The target is a bacterial type IV toxin-antitoxin system AbiEi family antitoxin domain-containing protein.

Target sequence: MFTTSALSSLSGKSLSTTTQALNFLQREGVVFKVYRGIWAEVSKERLSAYSVIPFLLPGHRAYVSFISALHLYGIVEQIPQVITLASTAHTKIIQTKIGTFSVHRIAPSFFDGFIWYKETGSFLIAKPEKALVDSLYLSARKKKQFSYFPELYFPKSFSFKKAKEWVRKIPNSKISSCVQKRLDTILQKRGQATF

Starting nanobody, numbered sequentially along the chain: QVQLVETGGGLVQPGGSLRLSCTASGFVFSYFDMNWVRQAPGKGLEWLSGIDSEDGKKYYADSVKGRFTISRDNAKNTLYLQMNSLQPDDTAVYFCARGRNSGSPRDFAYWGQGTQVTVSS

In silico complex, binder last:
């Protein structure tokens, strides 16, 4: 997967000349346009929608978080209809040929708690504790993303201590208190379910 | 989308060996217990082996203990089953199965398509 601008720089050709060459190669079935300025080679192997993430937001980083990250860790069973991203870029929906992405803006001081995840291609993903706190934070700010959480399944390595540390880093004290209350409710229900 | 793809099955003579592979995608592989299950012709499902996601402990059914070895490579999102001293009774379709994450009851909700192993002279 590559951008028109990266190929233009490597070849020393103009963006216009590079675009014309890529349009020709697409007509020949060699490449296809994933999104504006983003291309992939035609291959018999299925292309992961996650592979486009590093290219989607020029000038910004994004990490997989919210329900998509929670699902990838098995914390929720619900299959997300779109891939949910946290970024300092504007909140928006990005439709591509290989998948749809819901970008949610978060404060720069809260843009943290993620790692590189290796699959076919690499992308940033929130650690499990941060993915949960990001989800609670978003629902407290922007209505209802997790107002009523589905059944949650926490890995044994999941740290409620680390989750509470992330809650304290929420830049708004009123939102932080709301998220802490929701996290405490989740912890209480887990204790009751385990007998 | 959870995907599990088994490879490495085939025809082998009694006493022979095979190594099965299962490539995983659509989940954070290192956070899940992984298992091998088989189904012989006309029979039910038989759990063979599991590997814990947290401590890497390996578990085996009595029917395969000492002959089969489970392993995983989290960097490659791949589960392995080394099968030695194969016998005709090992003839089956072999499935890779994902458990829930390490904090949940064991559950085999997600399975591959399977790979055929045939042991005959």
């Amino acid at each position: 997967m590559f951008t028109t601008s990266a190929l233009s720089s490597l070849s020393g050709k103009s963006l216009s000349t590079t675009t014309q060459a890529l349009n020709f190669l697409q007509r020949e079935g060699v490449v296809f346009k994933v999104y504006r300025g983003i291309w992939a080679e035609v291959s018999k192997e299925r292309l992961s929608a996650y592979s486009v993430i590093p290219f989607l937001l020029p000038g910004h980083r994004a990490y997989v978080s919210f329900i998509s990250a929670l699902h990838l860790y098995g914390i929720v069973e619900q299959i997300p209809q779109v891939i949910t991203l946290a970024s300092t870029a504007h909140t928006k929906i990005i439709q591509t040929k290989i998948g749809t992405f819901s970008v949610h803006r978060i404060a720069p001081s809260f843009f943290d708690g993620f790692i590189w995840y290796k699959e076919t291609g690499s992308f940033l993903i929130a650690k499990p504790e941060k993915a949960l706190v990001d989800s609670l934070y978003l629902s407290a700010r922007k209505k209802k993303q997790f107002s009523y959480f589905p059944e949650l399944y926490f890995p044994k390595s999941f740290s409620f201590k680390k989750a509470k540390e992330w809650v304290r880093k929420i830049p708004n004290s009123k939102i932080s208190s709301c998220v802490q209350k929701r996290l405490d409710t989740i912890l209480q229900k887990r204790g009751q379910a385990t007998f | 989308q959870v995907q599990l793809v088994e490879t490495g099955g085939g025809l082998v003579q009694p006493g022979g060996s095979l190594r099965l592979s299962c490539t995983a995608s659509g989940f954070v592989f290192s956070y899940f217990d992984m298992n091998w299950v088989r189904q012989a012709p006309g029979k039910g499902l038989e759990w063979l082996s599991g590997i814990d996601s947290e401590d890497g402990k390996k578990y085996y059914a009595d029917s395969v203990k000492g002959r089969f070895t489970i392993s995983r490579d989290n960097a490659k999102n791949t589960l392995y089953l080394q099968m030695n001293s194969l016998q005709p009774d090992d003839t089956a379709v072999y499935f890779c199965a994902r458990g829930r994450n390490s904090g949940s009851p064991r559950d085999f909700a997600y399975w591959g398509q399977g790979t055929q192993v045939t042991v005959s002279s």

All structures here are computer models, and the effects on binding are predicted from them, not measured.

The first variant changes binder Phe27 to Tyr in CDR1 and Arg100 to Trp in CDR3, and the calculation strongly disfavors it. Originally, the Phe27 backbone hydrogen-bonds to target Tyr117, while Arg100 rests against target Tyr153 and forms a salt bridge with target Glu77. The variant has no reliable modelled placement. Losing the charge pair may contribute, but neither edit is tested alone.

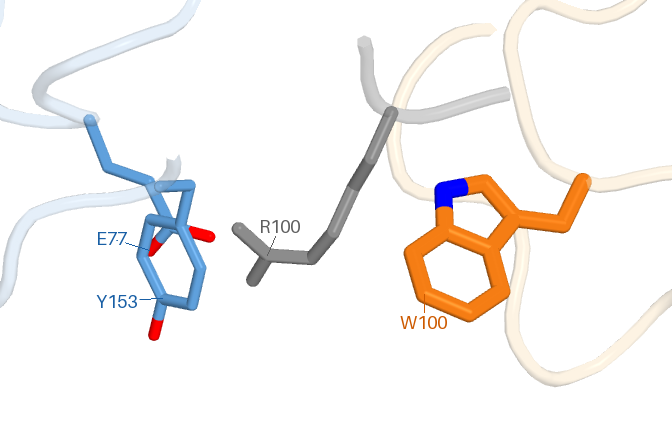
Arg100 to Trp overlaid on the earlier pose, with the old side chain gray, the new one orange, and target Glu77 and Tyr153 blue. Each close-up shows one of several predicted models, with close polar atoms joined by dashes; the text follows the consensus of the predictions, so the two can differ.

Changing Ser102 to Ala and Ser104 to Trp in CDR3 has a negative predicted effect. Ser102 touches target Lys156 and hydrogen-bonds to its backbone, while Ser104 only grazes target Tyr153. Neither replacement keeps a stable contact. Binder Asn101 also loses its bonds to the backbone of target Gly74 and Tyr153, suggesting a wider disturbance of the loop.

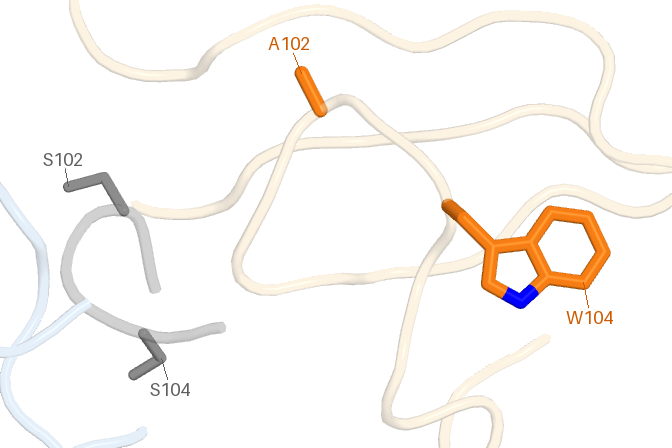
Ser102 to Ala and Ser104 to Trp, with no target residue near enough to draw.

Gly99 to Pro with Gly103 to Arg, also in CDR3, is strongly favored and becomes the working design. Position 99 has no lasting target contact before or after. Where glycine only brushed the surface, Arg103 lies against target Tyr153 and Phe154, despite the like charge of target Lys156 nearby. Binder Asn101 switches its hydrogen bonding to target Glu77, and binder Ser102 gains a backbone bond with target Gly74. Replacing flexible glycines may steady the loop while adding packing, though the credit cannot be divided.

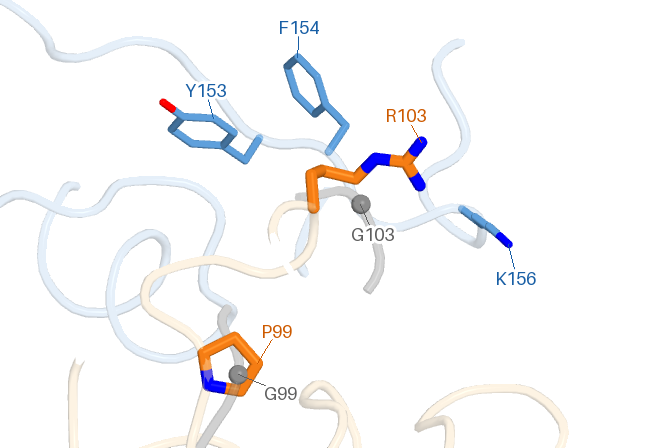
Gly99 to Pro and Gly103 to Arg, with target Tyr153, Phe154 and Lys156.

In CDR1, Phe27 to Met and Phe32 to Arg have a large negative predicted effect. In the working design, the Phe27 backbone bonds to target Tyr117, and Phe32 sits against target Tyr73 and Gly74. The variant cannot be placed with confidence, so its contacts are unknown. Charged arginine may be a poor match for that uncharged patch.

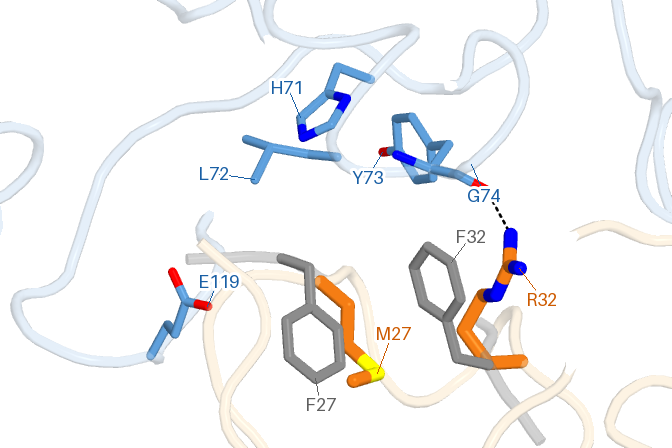
Phe27 to Met and Phe32 to Arg, with target residues including Tyr73, Gly74 and Glu119.

Val28 to Glu with Phe29 to Leu in CDR1 is strongly disfavored. Val28 nestles among target Leu72, Tyr73 and Tyr117 and bonds backbone to backbone with Leu72, while the Phe29 backbone bonds to target Tyr117. No dependable pose emerges for the variant. Burying a carboxylate among those largely nonpolar groups is one plausible cost.

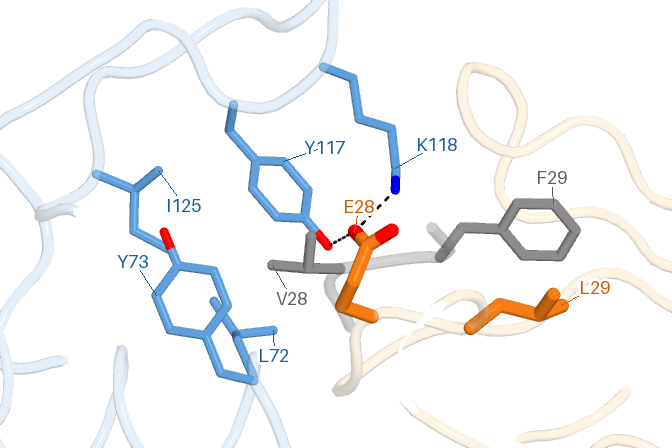
Val28 to Glu and Phe29 to Leu, with target residues including Leu72, Tyr73 and Tyr117.

For binder Val28 to Phe and Ser102 to Gly, the predicted effect is strongly negative. Phe28 keeps valine's contacts and reaches target Ile125, but Gly102 loses serine's hydrogen bonds to target Gly74 and Tyr153. The binder shifts: its Asp33 and Asp52 gain salt bridges with target Lys156, while its residues 25 to 27 lose contacts with target Glu119 and Tyr117. The larger ring, the looser loop or both may drive the move.

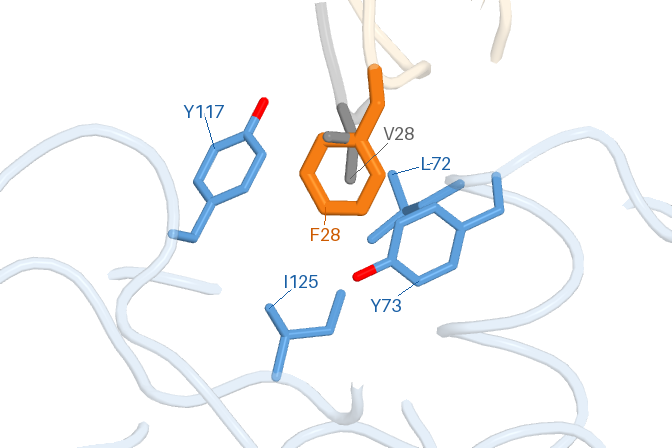
Val28 to Phe, with target Leu72, Tyr73, Tyr117 and Ile125.

The next variant takes binder Tyr31 to Leu and Arg100 to Lys, and the calculation strongly disfavors it. Tyr31 lies against target Tyr73, Pro128 and Pro155, and Arg100 against target Glu77. Modelling gives no trustworthy arrangement afterward. Leucine may miss the flat ring's fit against the prolines, and lysine keeps arginine's charge without its broad tip.

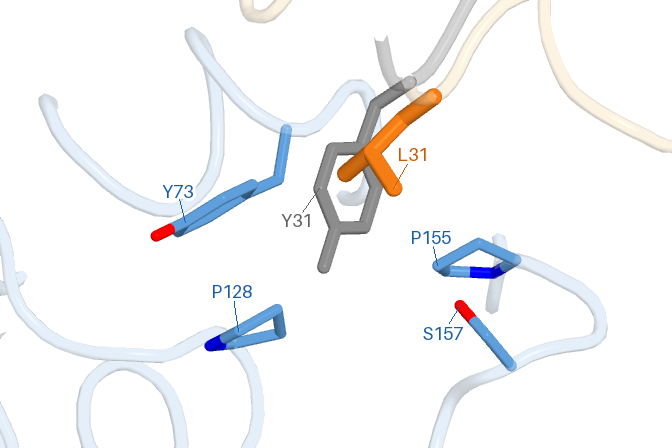
Tyr31 to Leu, with target Tyr73, Pro128, Pro155 and Ser157.

Gly26 to Arg in CDR1 with Asn101 to Lys in CDR3 is disfavored. Position 26 retains its backbone bond to target Glu119. Lys101 still touches target Glu77 and Tyr153, adds Gly74, and bonds to Glu77 through its backbone. However, binder Arg100 leaves target Glu77, and binder Ser102 loses its bonds to target Gly74 and Tyr153. The longer side chain may unsettle its neighbors.

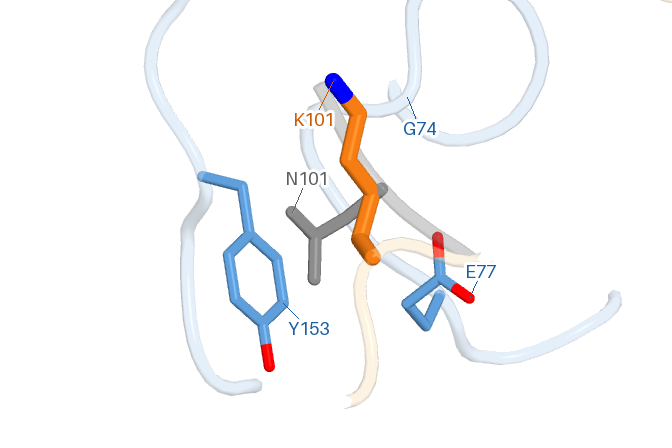
Asn101 to Lys, with target Gly74, Glu77 and Tyr153.

Editing Tyr31 to Phe and Phe32 to Leu in CDR1 gives a negative predicted effect. Both keep their target partners: Tyr73, Pro128 and Pro155 for position 31, and Tyr73 and Gly74 for position 32. Farther away, binder Arg103 loses contact with target Phe154. The contacts at the edited positions do not explain the result.

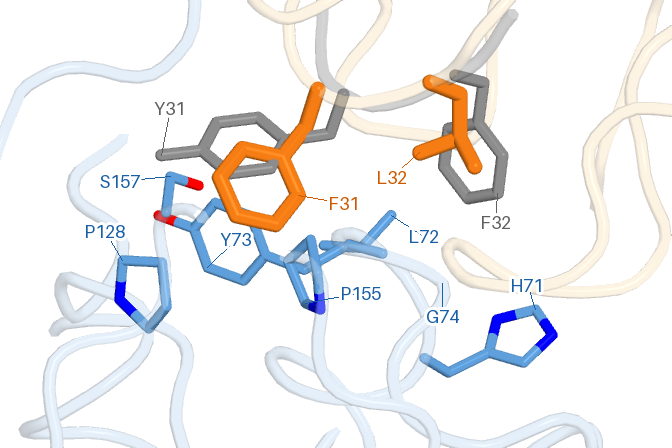
Tyr31 to Phe and Phe32 to Leu, with target residues including Tyr73, Gly74, Pro128 and Pro155.

Binder Phe29 to Leu, paired with Arg100 to Asn, is strongly disfavored. The old residues supply a backbone bond to target Tyr117 and contact with target Glu77, respectively, and the variant's placement is uncertain. Short, neutral asparagine may suit the acidic partner less well, but Leu29 could also be responsible.

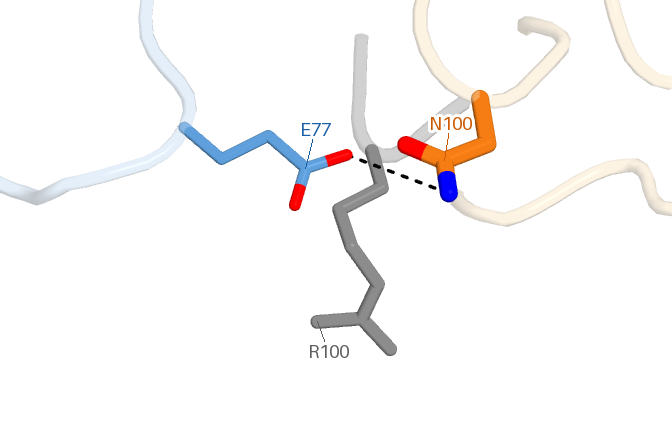
Arg100 to Asn, with target Glu77.

With binder Gly26 to Trp and Asn101 to Val, the predicted effect is large and negative. Trp26 gives up the backbone bond to target Glu119 and meets target Tyr50. Val101 lies against target Gly74, Tyr153, Phe154 and Pro155 but lacks asparagine's bond to Glu77. Binder Arg100 trades packing for a salt bridge with target Glu77, while binder Ser25 and Glu54 lose their contacts. The added nonpolar contact apparently fails to offset the losses.

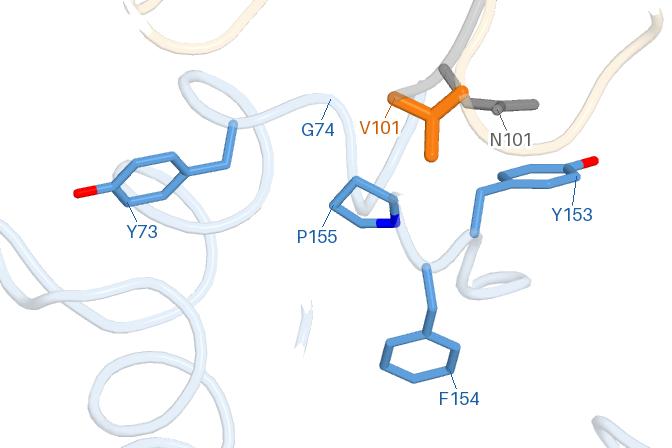
Asn101 to Val, with target Tyr73, Gly74, Tyr153, Phe154 and Pro155.

Asp33 to Ser in CDR1 with Ser102 to Ala in CDR3 has a positive predicted effect, and both edits join the working design. Neither residue at 33 holds a target contact. Ala102 loses serine's bond to the target Tyr153 backbone, but keeps the backbone bond with target Gly74 and settles against Gly74 and Pro155. Alanine made no such contacts alongside Trp104 earlier, so its value probably depends on the surrounding loop.

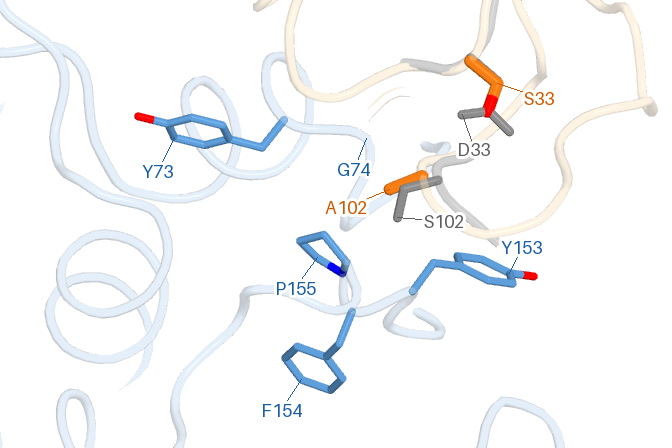
Asp33 to Ser and Ser102 to Ala, with target residues including Gly74, Tyr153 and Pro155.

Changing binder Ala102 to Ser and Arg103 to Gly is disfavored by the calculation. Ser102 retains alanine's contacts and adds a bond to the target Tyr73 backbone, whereas Gly103 gives up the packing against target Tyr153 and Phe154. This suggests that the arginine contributes, although it is not changed alone.

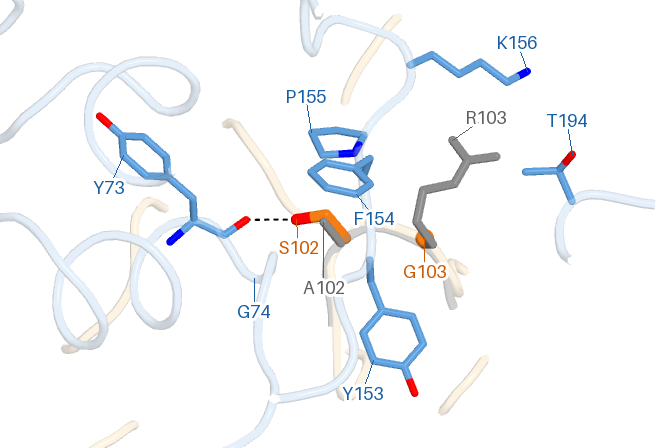
Ala102 to Ser and Arg103 to Gly, with target residues including Tyr73, Gly74, Tyr153 and Phe154.

Phe32 to Leu in CDR1 with Ser53 to Pro in CDR2 is favored, and both are carried forward. Leu32 stays against target Tyr73 but leaves Gly74, and position 53 has no persistent contact in either form. Binder Tyr31 gains target Ile75, while binder Glu54 loses target Lys156. Since Leu32 also appeared in a disfavored variant, the gain may reflect its new context or proline's influence on loop shape.

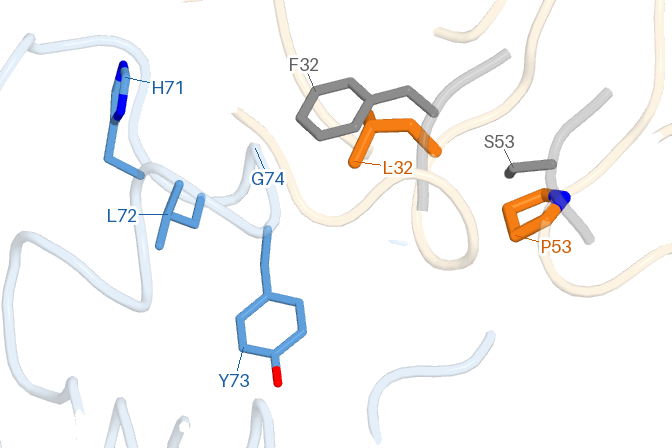
Phe32 to Leu and Ser53 to Pro, with target His71, Leu72, Tyr73 and Gly74.

Asn101 to Gln with Arg103 to Trp in CDR3 has a strongly negative predicted effect. Gln101 remains against target Glu77 and Tyr153 but loses the hydrogen bond to Glu77, perhaps because its amide reaches too far. Trp103 meets target Phe195 in place of arginine's partners, Tyr153 and Phe154.

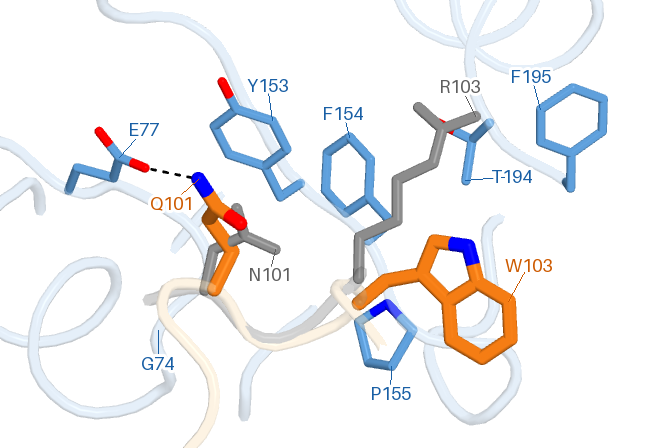
Asn101 to Gln and Arg103 to Trp, with target residues including Glu77, Tyr153, Phe154 and Phe195.

The best design overall carries Phe32 to Leu, Asp33 to Ser, Ser53 to Pro, Gly99 to Pro, Ser102 to Ala and Gly103 to Arg. The calculation strongly favors it over the start, and its interface is modelled with confidence.

Final sequence: QVQLVETGGGLVQPGGSLRLSCTASGFVFSYLSMNWVRQAPGKGLEWLSGIDPEDGKKYYADSVKGRFTISRDNAKNTLYLQMNSLQPDDTAVYFCARPRNARSPRDFAYWGQGTQVTVSS

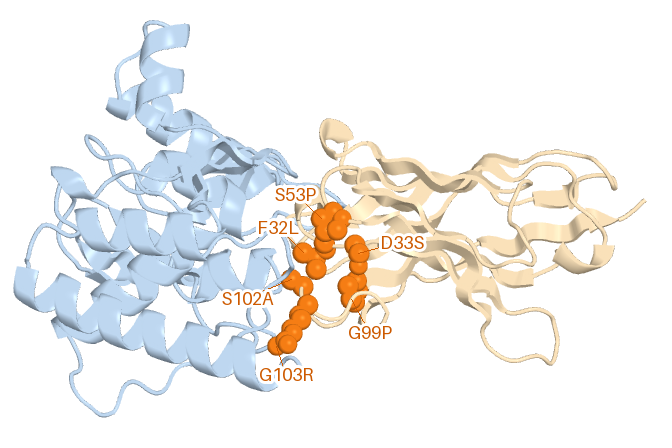
The final complex, with the target pale blue, the binder pale orange and the side chains that differ from the start as orange spheres.

Against this target, the predictions favor an interface carried by CDR1 and CDR3, though paired edits make each preference an inference. In CDR1, they favor backbone bonds from positions 26 and 27 to target Glu119 and Tyr117, and a compact hydrophobic residue at 28 against target Leu72, Tyr73 and Tyr117. Tyrosine suits position 31 beside the target's prolines, and a nonpolar residue suits 32 against target Tyr73.

In CDR3, they favor Pro99 followed by Arg100 and Asn101 at target Glu77, with the short amide supplying a hydrogen bond. Position 102 is best served by a small side chain that preserves the backbone bond to target Gly74, and 103 by arginine lying against target Tyr153 and Phe154. The predictions argue against bulk at binder position 26, charge or bulk at 28, leucine at 29, arginine at 32, glycine at 102 or 103, and tryptophan at 103. New contacts tend to be disfavored when they cost the hydrogen bonds that seat the two loops.